Designing a minibinder for NADH-quinone oxidoreductase subunit E

The binder covers a patch of helices and loops on bacterial NADH-quinone oxidoreductase subunit E, where nonpolar and aromatic side chains lie beside exposed arginines. Nothing here is measured in a lab: every structure and outcome is a computer prediction.

Target sequence: MAEVAFNDKARKEAEALFARYPRKVNALLPVLHLAQRENGGWLPPGWDAYVAELCETTLNHVRGVITFYNMYRDTAPGKHHIMVCTCLPCGLCGGAEVLEHLEHRLGIHPGNTTPDGLFSLEEVQCLAACDKAPLMVVNDGVPEQVTLDQIDTWIDQTRAKGA

Starting binder: SRKEIKKTVKKIFKYLKKMGVPKKRRRKFRRQMNMYLKQLDENPSEDAKDMVLNIINYMKYYVIKKNKHLSKKEKEKIEKKMLKYLIIVEKLL

The two are predicted to dock like this:
């Protein structure tokens, strides 16, 4: 059973954040980023209430921030986490089109996971391989140049295996 | 202080442009900022002030996430700059 609390190192990091801001509530987004990092890229159940307590704000305020800003995940990342580079060079070479295609094919916006838990999508900047744009990375793989047809084939094959 | 808030907001958006934030995203951020400032003028509250300040932190994280290969020093520079703007705006609200 996972405990809803920062470990000692993360708690000290949160305290350092609070010391830099005029009020604890002003550090809400930094503390949410810390919580997400400490939980493997998402905010498990109960972390919204925990962060609300730490930042001295309401649960509704925290939930509003989580849903409004599209940088926080309240669901675990999908089995296949897709990252698409949209930095300026990648965007000029079709990165934005790749991202839009994935949104359409998966039925999700960046930051979200498909209902079956199979795919999640993220927009990123510069994967250190911009000369090979448009780039897609899945999980911990390497950045690969992709075409829309290759993406469609991969999605179809992955869905057939994950069903 | 309204003029001072507007001046600081202009500096924030000039900085976002310098950091490569696309015009479409900057327009979305500007609409969001203006919406919360209007709500604050119509219904002053600490919650409304917090919403204005939340947008500034979000802009910071947008810039950092957009530029994943930044060095630790470069990320700290962005964080310090955006925090400075946040503190200025907080004092003016």

The binder has 93 residues and meets the target mainly through its third and fourth helices. All edits are to the binder, and each mutant is made from, and compared with, the best design so far.

True or false: D50F with I55T strengthens binding.

Prediction: False; binding gets weaker. In helix 3, binder Asp50 forms a salt bridge with target Arg23. Phenylalanine gives that up to lie against target Val25, Leu28, His61 and Val65, while Thr55 loses a faint contact with target Tyr69. The added nonpolar contact may not repay the lost charge pairing. The starting design stays.

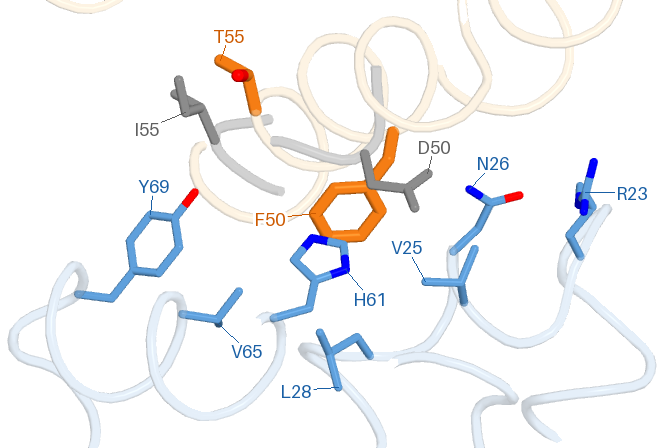
D50F and I55T near target Arg23, Val25 and Tyr69, with old side chains gray, new ones orange and target residues blue. The close-ups each come from a single predicted structure, whose polar contacts are dashed; some don't hold up in repeat predictions, and the text doesn't count them.

I need a binder at least as good as the best design so far. Does N54R, Y58W, K66T and H69W together clear that bar?

Prediction: No, it falls far short, with no reliable placement on the target. Beforehand, binder Asn54 hydrogen-bonds to target His61, and binder Tyr58 rests on target Tyr69 and Met71. Larger side chains may crowd this area, though the other edits also alter residues touching target Gln125 and Cys126.

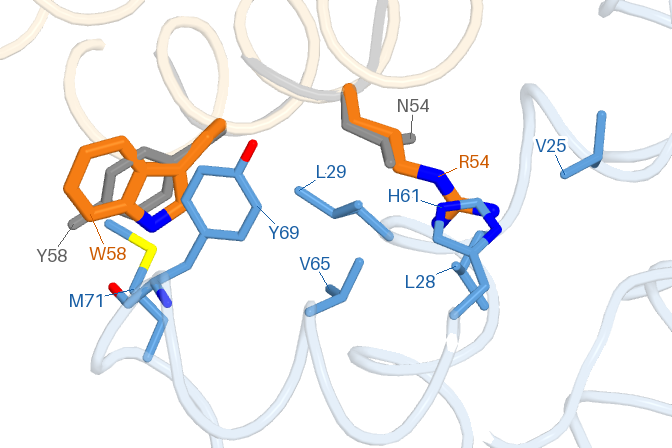
Y58W and N54R, overlaid on the earlier pose, near target Leu29, His61, Tyr69 and Met71.

Could you let me know whether Y61L with E90Y tends to improve or spoil binding?

Prediction: It tends to improve it. Binder Leu61, in helix 3, keeps the tyrosine's contacts with target Leu29, His33 and Met71, though not Pro30. In helix 4, Tyr90 covers target Pro22 as glutamate did and also reaches Arg23, while binder Glu76 gains a salt bridge with target Arg20. A compact leucine may suit its largely nonpolar surroundings, but the credit cannot be divided here. Both edits are carried forward.

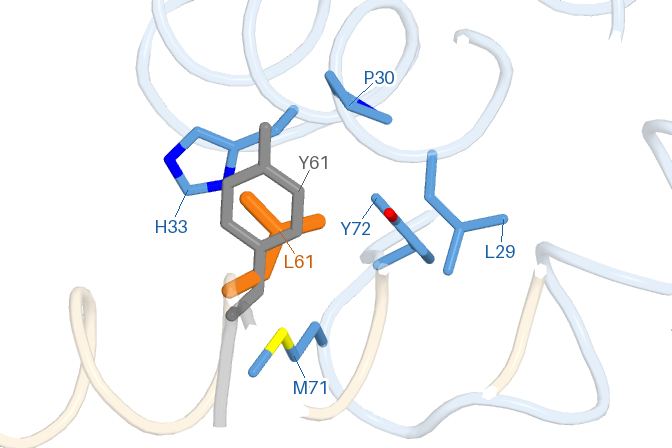
Y61L among target Leu29, Pro30, His33 and Met71.

Is the mutant with M35K, K65E, N67R and E76K worth pursuing?

Prediction: Not for binding; it is about unchanged. Binder Lys65 pairs with target Glu122, whereas Glu65 hydrogen-bonds to target His33. Lys76 loses the salt bridge to target Arg20, against which binder Glu79 now rests. Positions 35 and 67 make little or no contact. Both salt bridges seem dispensable or replaceable, and the edits are left behind.

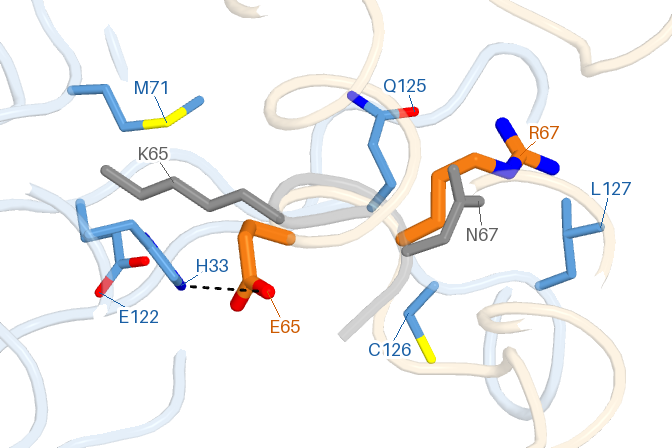
K65E and N67R near target His33, Glu122 and Gln125.

Assuming a mutant with I55W and Y90E were built, would it beat the best design so far?

Prediction: Probably not; they would be even. Binder Trp55 turns a faint touch into packing against target Phe68 and Tyr69, although binder Tyr36 loses Phe68. Glu90 keeps target Pro22 but lets go of Arg23. Either Tyr90 adds little or the tryptophan makes up for it. Neither edit is kept.

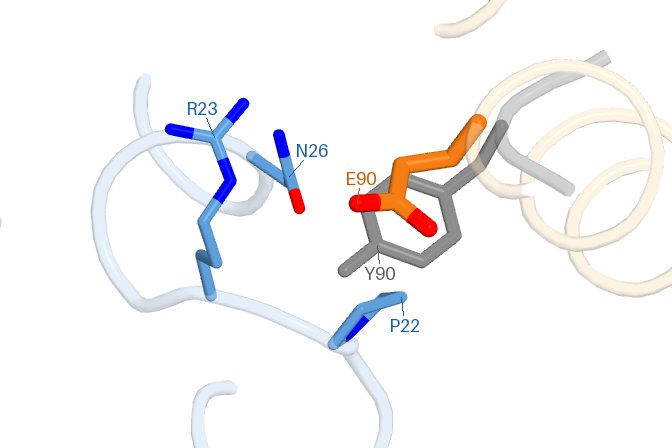
Y90E beside target Pro22 and Arg23.

Hey, P22D, K66P, E79Y and L86F: good idea or bad idea for binding?

Prediction: Bad idea; binding drops sharply, and the model finds no convincing complex. Binder Lys66, in helix 3, had a backbone hydrogen bond with target Gln125, and binder Leu86 lay against target Tyr21. Proline lacks a backbone NH and can distort a helix, so it is one suspect; the bulkier Phe86 is another. The other edited positions only grazed the target.

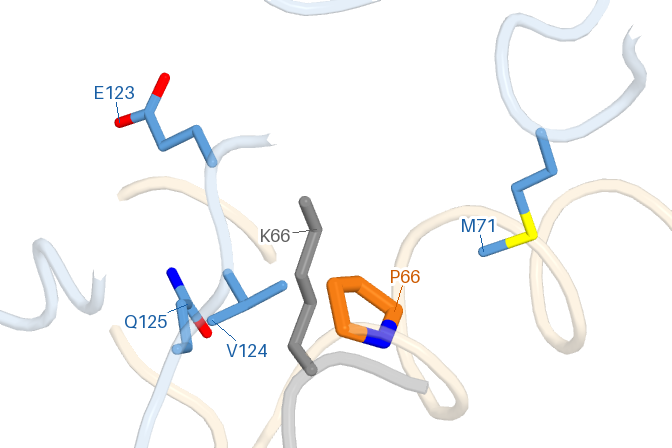
K66P, overlaid on the earlier pose, near target Glu123, Val124 and Gln125.

True or false: P22S with K68P strengthens binding.

Prediction: False; binding is essentially unchanged. Both are binder loop positions. Ser22 gives up a faint touch on target Gln125, and Pro68 trades the lysine's packing on target Met83 for a brush with Gln125. These outlying contacts appear to matter little, and the edits are not kept.

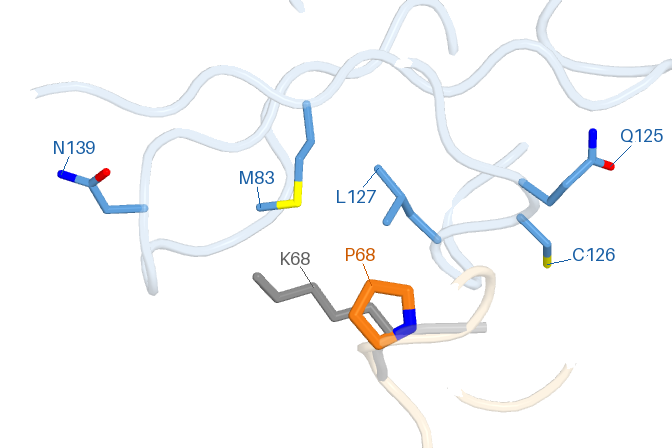
K68P near target Met83 and Gln125.

I need to at least match the best design so far. Does the mutant with V9I, Y36F, N57S and K80E manage that?

Prediction: Yes, and it surpasses it. Binder Asn57, in helix 3, hydrogen-bonds to target Tyr21 and the Asn26 backbone; the smaller serine only skims them. Meanwhile binder Tyr58 gains target Leu29, Leu86 gains target Pro22, and Met35 joins Phe36 against target Phe68. Ile9 makes no lasting contact, and Glu80, like the lysine, just grazes target Arg20. Trimming position 57 may let its neighbours settle closer, but no edit is isolated. All four are carried forward.

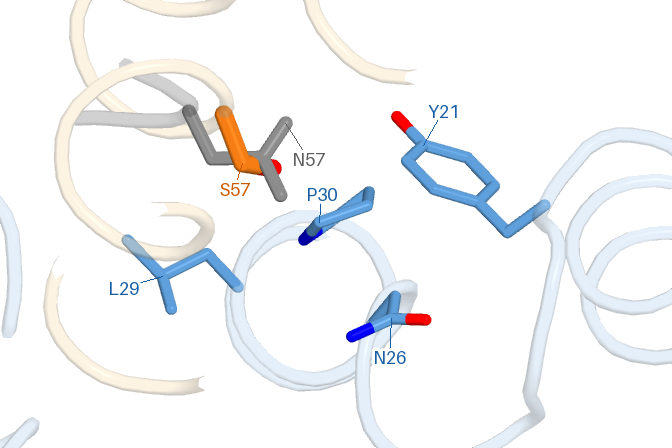
N57S near target Tyr21, Asn26, Leu29 and Pro30.

Would you tell me whether L53W with E80I tends to improve or spoil binding?

Prediction: It tends to spoil it. Binder Trp53, in helix 3, only grazes target Asn26, as leucine did, and Ile80 loses a faint contact with target Arg20. Binder Asp50 and Leu86 slip off target Val25 and Pro22 respectively, although contacts form elsewhere. The larger residue may disturb the fit, but the contacts give no clear cause.

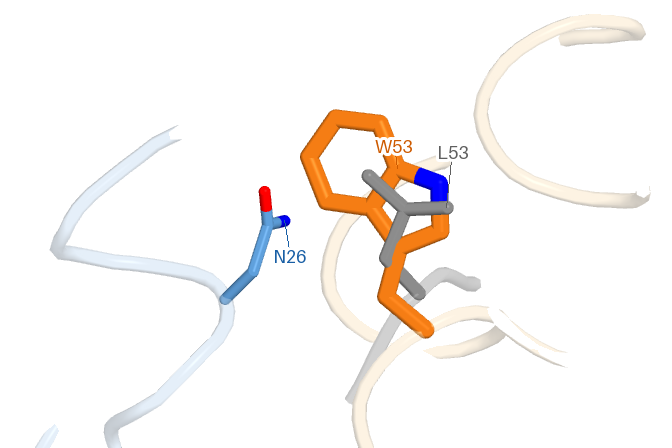
L53W beside target Asn26.

Is H69L with Y90W worth pursuing for binding?

Prediction: No, it binds worse. In the binder's loop, Leu69 reaches target Pro143, where histidine had no steady partner. Trp90 keeps target Pro22 but loses Arg23, and binder Met51 leaves target His61. The new outlying contact seems not to offset losses on the main patch.

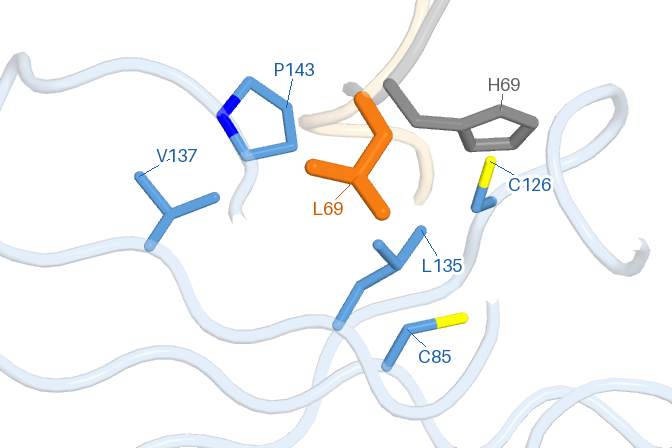
H69L near target Cys126 and Pro143, with the old binder overlaid on the new pose.

If a mutant with K28R and L53R were built, would it beat the best design so far?

Prediction: Probably not; it would fall far short, with no dependable bound position. Binder Lys28, in helix 2, had no steady contact, and Leu53 only brushed target Asn26, so lost contacts explain little. Both mutants at position 53 fare poorly, hinting that this spot resists larger side chains, though each has a second edit.

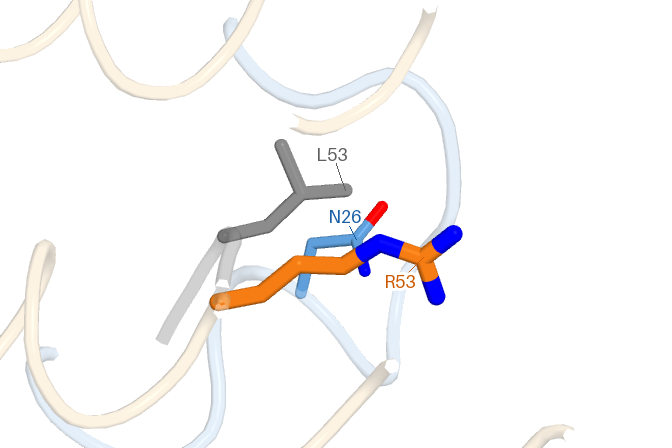
L53R beside target Asn26.

Hey, what about R25Y, Y58L, L61H and L83N: good idea or bad idea?

Prediction: Bad idea; affinity falls steeply, and the binder's placement becomes uncertain. Binder Tyr58 and Leu61 had both covered target Leu29 and Met71, while binder Leu83 lay against target Arg20 and Tyr21. Shrinking the first and making the others polar plausibly strips away central packing. Binder Arg25 only grazed target Asn70, but its edit cannot be excused.

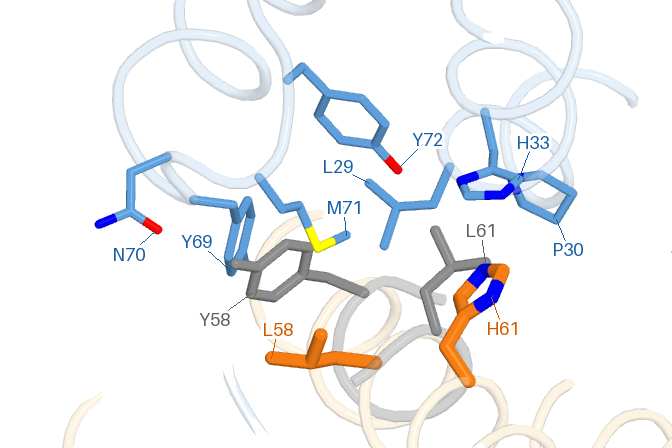
L61H and Y58L near target Leu29, His33, Tyr69 and Met71.

True or false: K66H with E80K strengthens binding.

Prediction: False; binding holds about steady. Binder Lys66 by now has no lasting contact, and histidine merely brushes target Gln125 and Cys126. Position 80 grazes target Arg20 with either charge, suggesting that K80E contributed little to the earlier gain. Neither edit is kept.

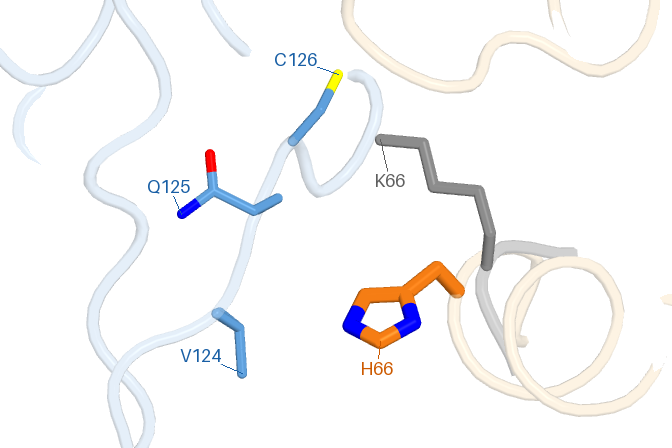
K66H near target Gln125 and Cys126, with the old binder overlaid on the new pose.

I need something no weaker than the best design so far. Does R25Y with N54H clear that bar?

Prediction: No, it misses by a long way, and no trustworthy complex emerges. Binder Asn54 had rested on target Leu29 and hydrogen-bonded to target His61; histidine, like arginine earlier, may be too large there. Yet R25Y, in helix 2 near target Asn70, also appears in another mutant that fares very badly, so either edit could be responsible.

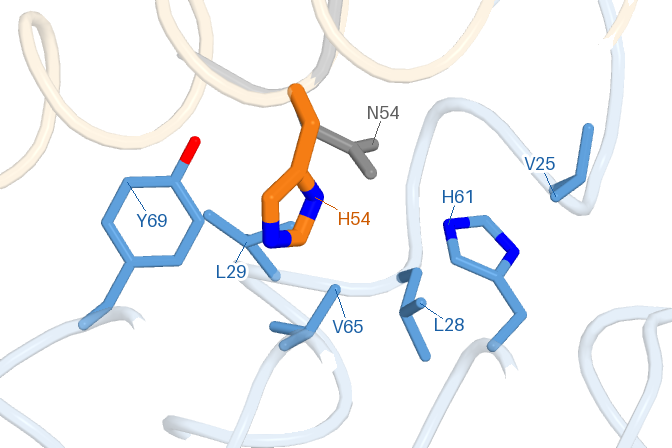
N54H, overlaid on the earlier pose, near target Leu29 and His61.

Could you say whether Y62D with Y90N tends to improve or spoil binding?

Prediction: It tends to spoil it. Binder position 62, in helix 3, only grazes target Met71 before and after. Asn90 keeps target Pro22 but loses Arg23, and binder Glu76 and Met51 part from target Arg20 and His61 respectively. Losing Tyr90 may cost something, but since the Y90E mutant holds level, an aspartate near nonpolar Met71 may also be to blame.

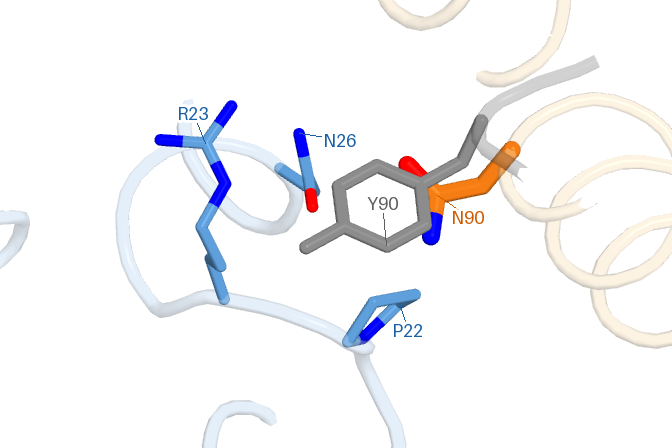
Y90N beside target Pro22 and Arg23.

The best design overall carries V9I, Y36F, N57S, Y61L, K80E and E90Y. It is predicted to bind far better than the start, with a confidently modelled interface.

Final binder: SRKEIKKTIKKIFKYLKKMGVPKKRRRKFRRQMNMFLKQLDENPSEDAKDMVLNIISYMKLYVIKKNKHLSKKEKEKIEEKMLKYLIIVYKLL

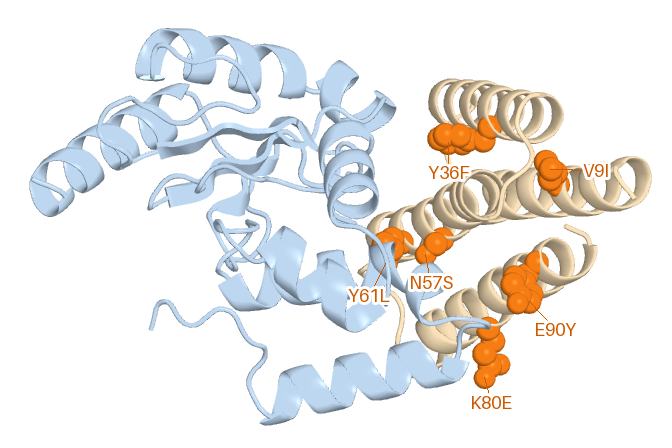
The whole final complex, with the target pale blue, the binder pale orange and side chains that differ from the start as orange spheres.

What does this target want from a binder? With edits always tested in groups, the answers are inferences. The predictions favor an aromatic at binder position 58 and a leucine at 61 over target Leu29 and Met71, flanked by a small residue at 57 and an asparagine at 54 that bonds to target His61. They favor nonpolar side chains at binder positions 83, 86 and 87 along target Arg20, Tyr21 and Pro22, and tentatively tyrosine at 90. In the best model, acidic binder residues 46 and 50 pair with target Arg23, binder Lys60 bonds to target Tyr21, and binder Met35 and Phe36 cover target Phe68.

The predictions argue against enlarging binder positions 53 and 54, replacing Asp50 with an aromatic, making 61 and 83 polar, or introducing Tyr25 or a helical proline at 66. Extra contacts around the binder's 65 to 69 stretch bring no predicted gain, so a close fit on the main patch appears to matter more.